Nanobody substitutions against an AHH domain-containing protein

A histidine set among arginines marked the binding site on the target, an AHH domain-containing protein from Cellvibrionaceae. The sequence used may be a single domain of that protein.

Target sequence: SAIIFHDCIIQCCLSYAPFSMTLRLLLSWARVRIDDPHNGCWLPRDWEDRLQMPNHLRNAVPHRRIHHRQYYLWLNARIQPALIRTPDQLVNVLRLIRVALQSGAVPPNVMPRTGR

Starting nanobody: QVQLQESGGGLVQPGGSLTLSCAASGYDFSDYWSGWFRQAPGKENEGVAAIRWDGSKTTYADSVKGRFTISRDNAKDTVYLRMNSLKPEDTAIYYCASDEYDDGFFDDWEYWGQGTQVTVSS

Here is the predicted structure of the unmutated complex.
Amino acid sequence: SAIIFHDCIIQCCLSYAPFSMTLRLLLSWARVRIDDPHNGCWLPRDWEDRLQMPNHLRNAVPHRRIHHRQYYLWLNARIQPALIRTPDQLVNVLRLIRVALQSGAVPPNVMPRTGR
Amino acid sequence: QVQLQESGGGLVQPGGSLTLSCAASGYDFSDYWSGWFRQAPGKENEGVAAIRWDGSKTTYADSVKGRFTISRDNAKDTVYLRMNSLKPEDTAIYYCASDEYDDGFFDDWEYWGQGTQVTVSS
């Protein structure tokens, strides 16, 4: 089975609905498709799979159970449409979120609990 | 202290209706999926219905689709299961459960109630 999973940072089907609707309009405005690599993030499948990852993913947020309420609140706080004036600014915000997820530099309540 | 308390179970005739309630306390209910599981005598525990923290996404076991409706009231920290068209096969102990991470269904959920008996006698 796969040990690495692709996640779309701005999602249409699995995210908190009010958050998802506003941010999808932002993607459309910036001409960034939902499946654009700039909106993507590769993460280890689960906690144990991090040991088999390249160095830059060894501390990553595991994909399993990442889509909980605190994660969506954290994303909503990071992607502020009023502060994004150009498509390049959107791409950069998405990049910073990807770096945070892939390095594990997220608040403790965003990180899934171990052992589940 | 986390507590999930089910109520509303009882004896009902086939074709009847019953509504279960589960009152939650001791955690941030509106951050959690809520759900109902059931265990019939001699059977494995099975998921029945689940509802996301905001109420906008629900999942049902195939055996109850169209007959059962899960809902929640975050102002009252309560989740409900409205059961219509009850069958003898629905006889079980029904458990309320909560989990932060489940995207719709039924496994090693974090918090569990004590259960309430539902009996559908033919």
């Amino acid at each position: 089975s796969a040990i690495i999973f692709h996640d779309c940072i701005i999602q249409c089907c699995l995210s908190y609905a009010p958050f998802s609707m506003t941010l999808r309009l932002l993607l459309s405005w910036a001409r960034v498709r939902i499946d654009d690599p700039h909106n993507g993030c590769w993460l280890p499948r689960d906690w144990e799979d991090r040991l088999q990852m390249p160095n830059h993913l060894r501390n990553a947020v595991p994909h399993r159970r990442i889509h909980h309420r605190q994660y969506y609140l954290w994303l909503n706080a990071r992607i502020q449409p009023a502060l994004i004036r150009t498509p390049d600014q959107l791409v950069n915000v998405l990049r910073l979120i990807r770096v945070a997820l892939q390095s594990g530099a997220v608040p403790p309540n965003v990180m899934p609990r171990t052992g589940r | 202290q986390v507590q999930l308390q089910e109520s509303g179970g009882g004896l009902v005739q086939p074709g009847g209706s019953l509504t279960l309630s589960c009152a939650a306390s001791g955690y941030d209910f509106s951050d959690y999926w809520s759900g109902w599981f059931r265990q019939a005598p001699g059977k494995e525990n099975e998921g029945v219905a689940a509802i996301r923290w905001d109420g906008s996404k629900t999942t049902y076991a195939d055996s109850v689709k169209g007959r059962f409706t899960i809902s929640r009231d975050n102002a009252k920290d309560t989740v409900y299961l409205r059961m219509n068209s009850l069958k003898p096969e629905d006889t079980a102990i029904y458990y309320c459960a909560s989990d932060e991470y489940d995207d719709g269904f039924f496994d090693d959920w974090e918090y569990w109630g004590q259960g309430t008996q539902v009996t559908v006698s033919s």

All structures and effects on binding described here were computed, and none was measured in an experiment. Residues are numbered sequentially along each chain, not by an antibody scheme.

The histidine, His68, shared the site with target Arg65, Arg113 and Arg116 in loops, and with Arg69, Gln70 and Tyr72 on a helix. Each variant was made from, and compared with, the best design at that point, called the parent sequence.

1. Y101S and D103R, both in CDR3, were together predicted to weaken binding. Binder Tyr101 had rested against target Arg65, His68, Pro112, Arg113 and Arg116 and hydrogen-bonded to the Arg113 backbone, while Asp103 had no stable partner. The variant could not be placed reliably on the target. Either losing the ring or adding positive charge near so many arginines may have been responsible.

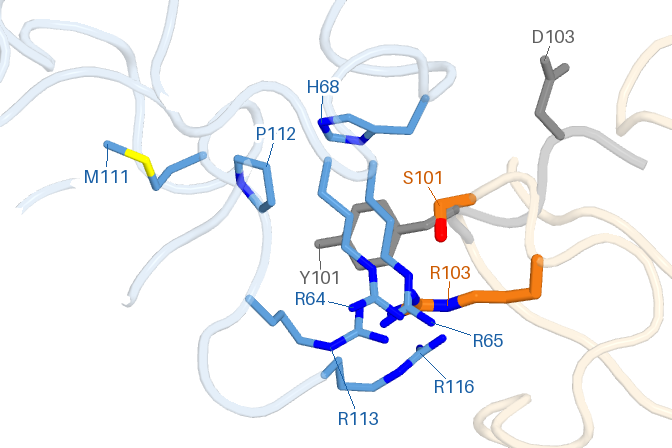
Y101S and D103R laid onto the parent's pose, with old side chains in gray, new ones in orange and target residues, including Arg65, His68 and Arg113, in blue. Dashes in these pictures mark polar contacts in a single prediction; the discussion ignores those that don't recur across predictions.

2. Computed binding went down with D99A in CDR3. Binder Asp99 had formed a salt bridge with target Arg116, and the alanine variant had no dependable binding arrangement. A methyl group cannot pair with arginine, so the carboxylate probably helped anchor the loop.

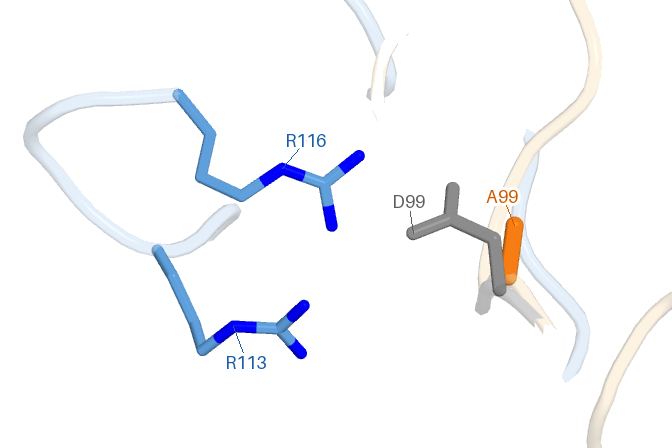
D99A laid onto the parent's pose, beside target Arg113 and Arg116.

3. The CDR2 pair W53L and D54W was predicted to be harmful. Binder Trp53 had lain against target His68, Arg69 and Tyr72, whereas Asp54 made no lasting contact. The variant's position was uncertain. Leucine may have been too small to replace the indole, though the new tryptophan could also have interfered.

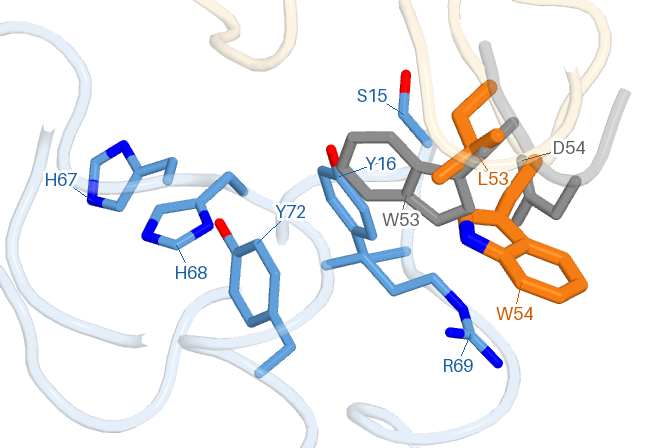
W53L and D54W with target Tyr16, His68, Arg69 and Tyr72.

4. E100Q in CDR3 left computed binding about level and was not kept. Binder Glu100 had packed against and hydrogen-bonded to target His68 and formed a salt bridge with Arg113, but glutamine only grazed both. Elsewhere, binder Arg52 gained a hydrogen bond to the target Ser15 backbone, and binder Asp108 traded its hydrogen bond to Arg116 for packing. The charge at position 100 appeared dispensable, perhaps because other contacts compensated.

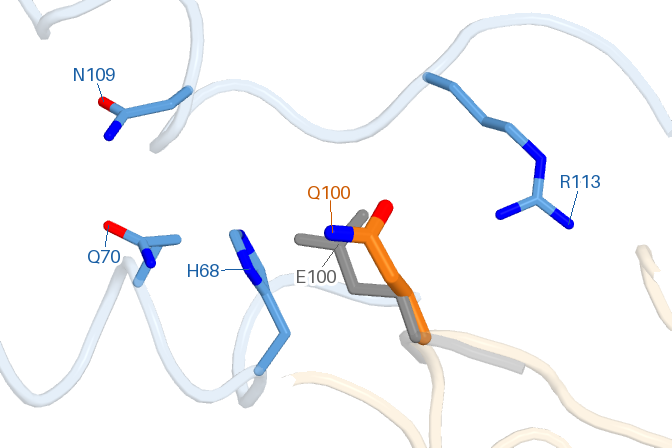
E100Q near target His68, Gln70 and Arg113.

5. R52Q and K57R in CDR2 were predicted to strengthen binding, and both entered the parent sequence. Binder Lys57 had lacked a steady partner, but Arg57 hydrogen-bonded to the backbone of target Leu14 and leaned on Ser15. Position 52 only brushed this target loop before and after. Binder Glu110 also gained packing and a salt bridge with target Arg116, while Tyr101 stopped packing against Arg113. The added grip on the loop and the removal of a positive charge were both plausible reasons.

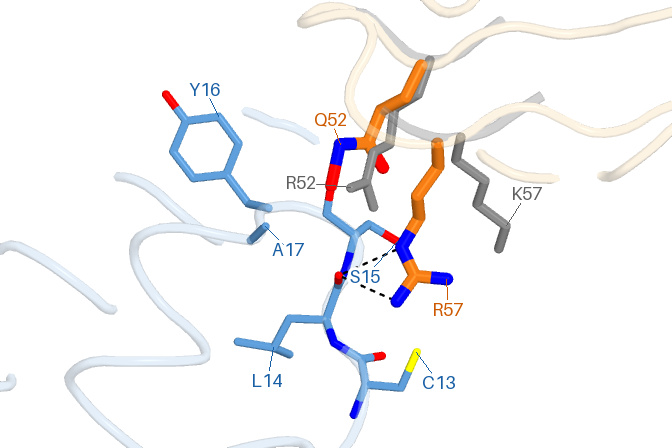
R52Q and K57R beside target Leu14, Ser15 and Tyr16.

6. S30G in CDR1 with E110K in CDR3 was predicted to be harmless but no improvement, so the parent sequence stood. Position 30 still skimmed target Arg69. Binder Glu110 had paired with target Arg113 and Arg116, whereas lysine put a like charge beside Arg113. Among other shifts, binder Asp99 switched from Arg116 to Arg113, Asp31 and Tyr101 gained packing, and Glu100 lost its hold on target His68. This rearrangement may have absorbed the charge reversal.

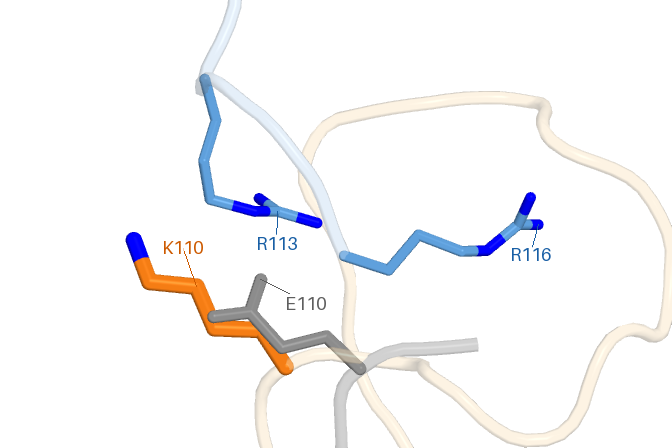
E110K next to target Arg113 and Arg116.

7. With E100D, computed binding went down. Binder Glu100 had reached both target His68 and Arg113, and the shorter acid gave no trustworthy model of the complex. Since glutamine had been tolerated, side-chain length seemed to matter more here than charge.

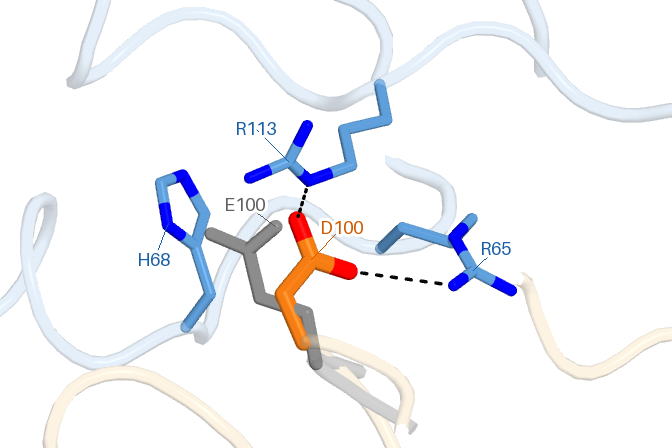
E100D with target Arg65, His68 and Arg113.

8. E110D was predicted to weaken binding. Binder Asp110 kept the salt bridge to target Arg113 but lost glutamate's salt bridge and packing with Arg116. Shorter reach could account for those losses. It did not fully explain the outcome, however, because the lysine variant had also given up those contacts at no net cost.

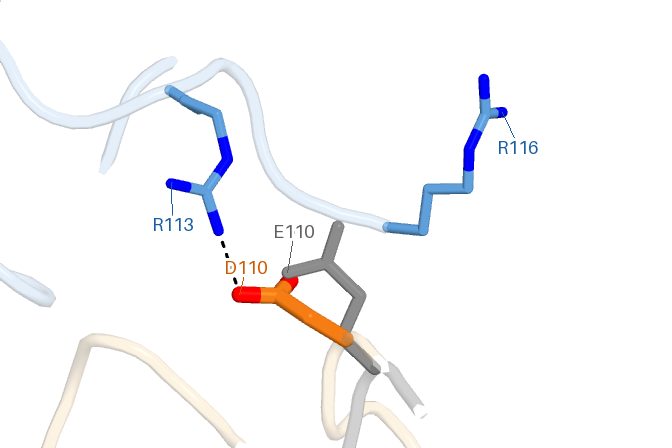
E110D beside target Arg113 and Arg116.

9. Computed binding went down sharply with D54F in CDR2 and Y101Q in CDR3. Binder Asp54 had no regular contact, while Tyr101 had been packed among target Arg65, His68, Pro112 and Arg116. No convincing complex emerged. Exchanging the ring for a flexible amide was a likely cause, but its effect could not be separated from that of the phenylalanine.

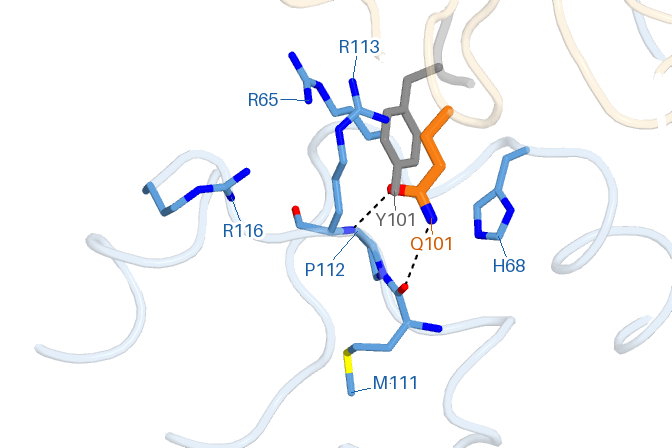
Y101Q among target Arg65, His68, Pro112 and Arg116.

10. Y101D on its own was predicted to be harmful. Where tyrosine had supplied broad packing and a hydrogen bond to the target Arg113 backbone, aspartate left the nanobody without a clear placement. Despite the surrounding arginines, negative charge was apparently a poor replacement for nonpolar surface at this position.

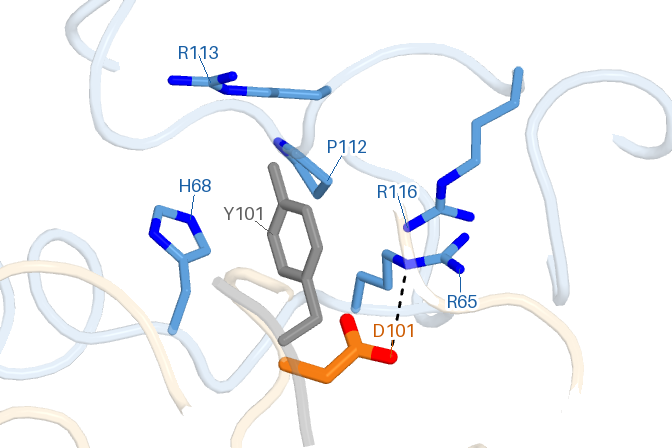
Y101D with target Arg65, His68, Arg113 and Arg116.

11. Q52R and W53Y were predicted to weaken binding greatly. Binder Gln52 had lightly touched target Ser15 and Tyr16, and Trp53 had spanned Tyr16, His68, Arg69 and Tyr72. The variant's contacts were too uncertain to read. Arg52 had been accommodated in the starting design, which cast suspicion on the smaller ring, although that design had lacked Arg57.

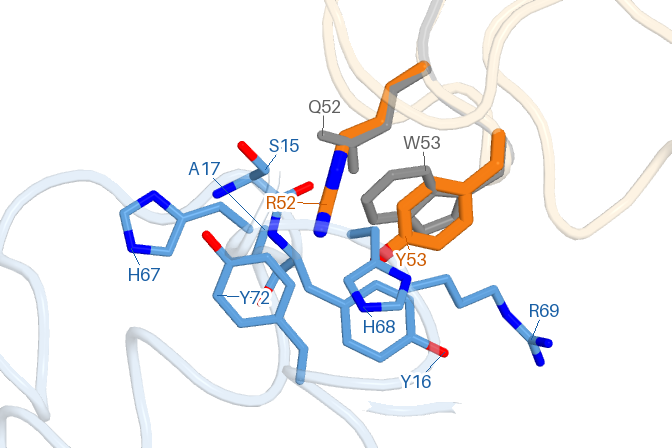
Q52R and W53Y laid onto the parent's pose, near target Tyr16, His68, Arg69 and Tyr72.

12. W53R combined with R57K was predicted to be very harmful, and no settled binding mode was found. The pair removed both the indole that lay on the target's His68 region and the arginine that bonded to the target Leu14 backbone. A positive charge near target Arg69 may have added repulsion to those losses.

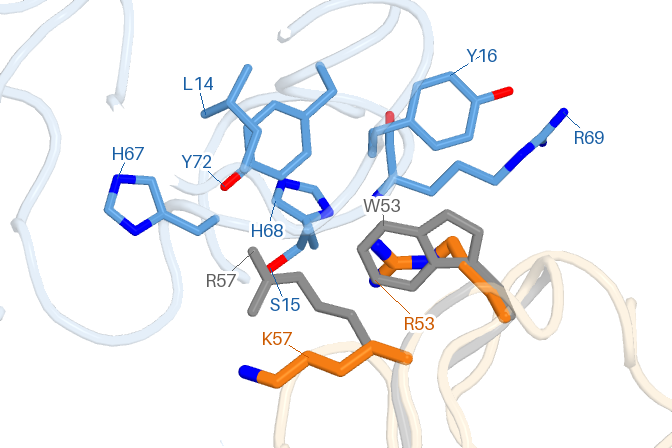
W53R and R57K laid onto the parent's pose, with target Leu14, Ser15, His68 and Arg69.

13. Computed binding went up with Y101L, which was carried forward. Leucine kept tyrosine's packing against target Arg65 and His68 and added His67, while giving up Pro112, Arg116 and the Arg113 backbone. Binder Asp99 gained a salt bridge to target Arg65 as Asp103 and Asp108 lost theirs, and Glu100 lost its hydrogen bond to His68. Nonpolar contact around the histidines thus seemed more important than the ring or its hydroxyl.

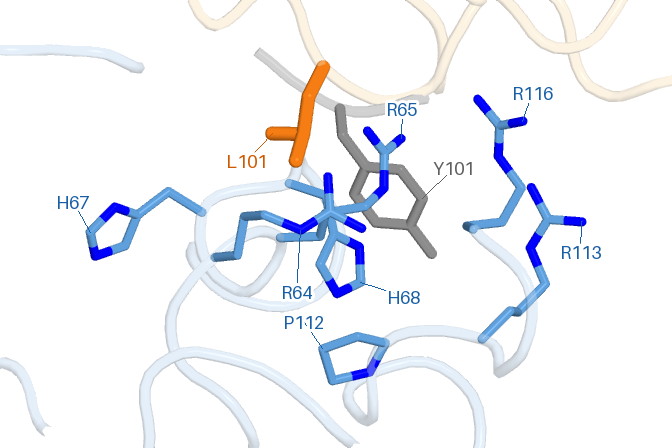
Y101L beside target Arg65, His67 and His68.

14. S30D in CDR1 and D107G in CDR3 were predicted to be helpful, and the pair joined the parent sequence. Binder Ser30 had only skimmed target Arg69, but Asp30 hydrogen-bonded to it through its own backbone, and neighboring Asp31 gained packing against target Gln70. Position 107 had no persistent contact in either form. CDR1 may have seated better on the helix, or glycine may have eased the CDR3 conformation.

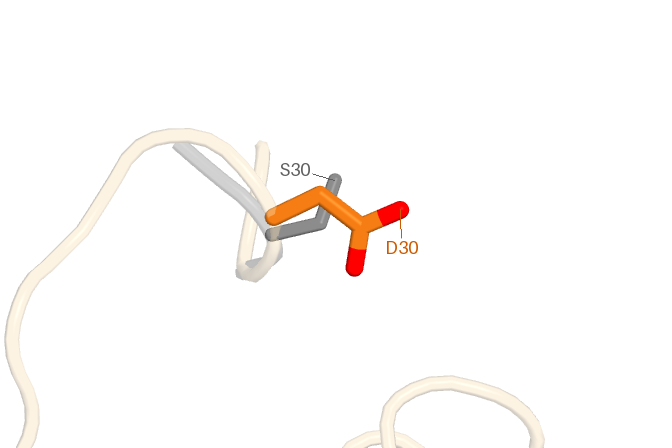
S30D, with no target residue near enough to be drawn.

15. L101N was predicted to weaken binding severely. Binder Leu101 had packed against target Arg65, His67 and His68. Asparagine stayed against Arg65 and hydrogen-bonded to its side chain and backbone, but lost both histidines. Binder Asp103 also regained its salt bridge to Arg65. Because leucine and asparagine are similar in size, the result suggested that added polar bonds could not repay the lost hydrophobic packing.

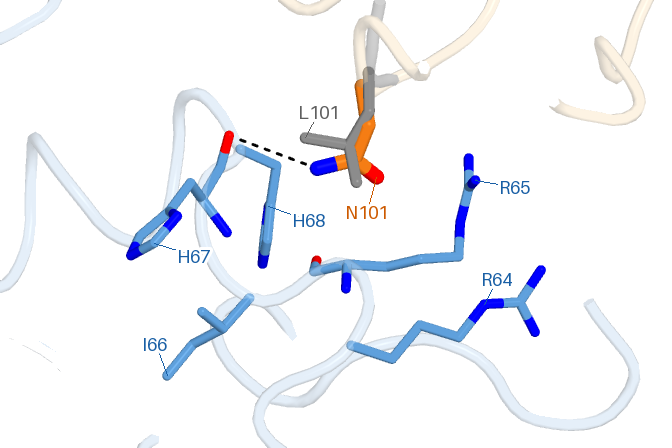
L101N with target Arg65, His67 and His68.

16. Q52R in CDR2 with D108N in CDR3 sent computed binding far down. In this parent sequence, binder Gln52 rested on target Ser15 and hydrogen-bonded to its backbone, while the backbone of Asp108 bonded to target Arg116. The variant could not be positioned with confidence. Both substitutions made the nanobody's charge more positive, which probably suited the arginine-rich site poorly.

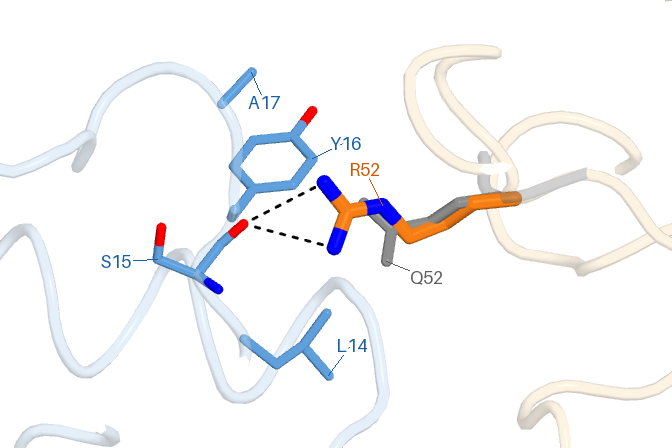
Q52R near target Leu14, Ser15 and Tyr16.

17. Y32E in CDR1 and E110Y in CDR3 were predicted to be strongly harmful. Binder Tyr32 had made only glancing contact with target Arg113, while Glu110 had formed a salt bridge with it and packed against Arg116. No reliable complex was obtained. Tyrosine may have been too bulky at 110, or Tyr32 may have supported the binder's own loops, but the contacts did not settle this.

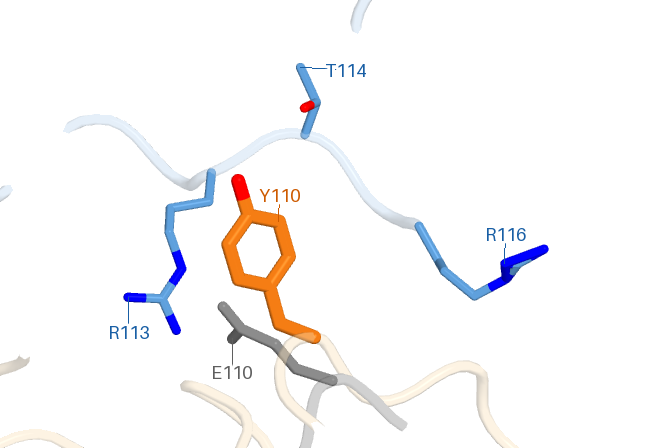
E110Y beside target Arg113, Thr114 and Arg116.

The best design overall was variant 14, which carried S30D, R52Q, K57R, Y101L and D107G. Its predicted binding was far better than that of the starting nanobody, and its interface was modelled with moderate confidence.

Final sequence: QVQLQESGGGLVQPGGSLTLSCAASGYDFDDYWSGWFRQAPGKENEGVAAIQWDGSRTTYADSVKGRFTISRDNAKDTVYLRMNSLKPEDTAIYYCASDELDDGFFGDWEYWGQGTQVTVSS

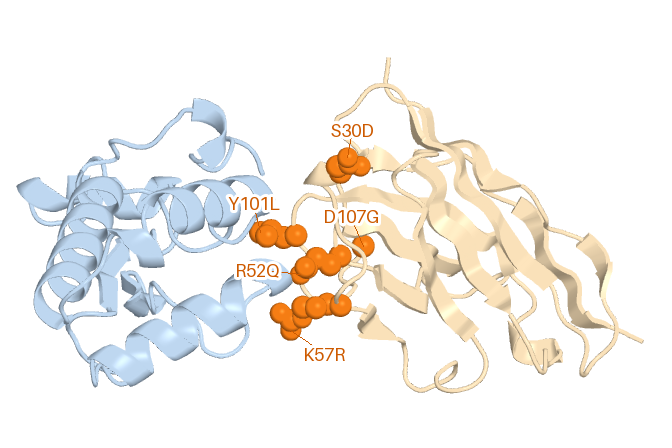
The whole final complex, with the target in pale blue, the binder in pale orange and side chains that differ from the start as orange spheres.

The predictions favored a binder with two hydrophobic side chains against target His68 and acidic residues around them. Tryptophan at 53 covered target His68, Arg69 and Tyr72, and every variant replacing it fared worse, although each carried a second substitution. At 101, leucine against target Arg65, His67 and His68 was preferred to tyrosine. Among the binder's acids, Asp31 paired with target Arg69, Asp99 with Arg65 and Arg116, and Glu100 and Glu110 with Arg113. The charge at 99 appeared important, whereas those at 100 and 110 seemed more negotiable. Gln52 with Arg57, beside the target's Ser15 loop, was favored as a pair, as was Asp30 with Gly107.

The predictions argued against small polar or acidic side chains at 101, alanine at 99, and shortening Glu100 or Glu110 to aspartate. Paired substitutions that put arginine at 52, 53 or 103, or an aromatic ring at 54 or 110, were also disfavored. Matching the target's positive charge was therefore not sufficient, since computed binding also appeared to depend on side-chain length and on keeping nonpolar surface against the histidines.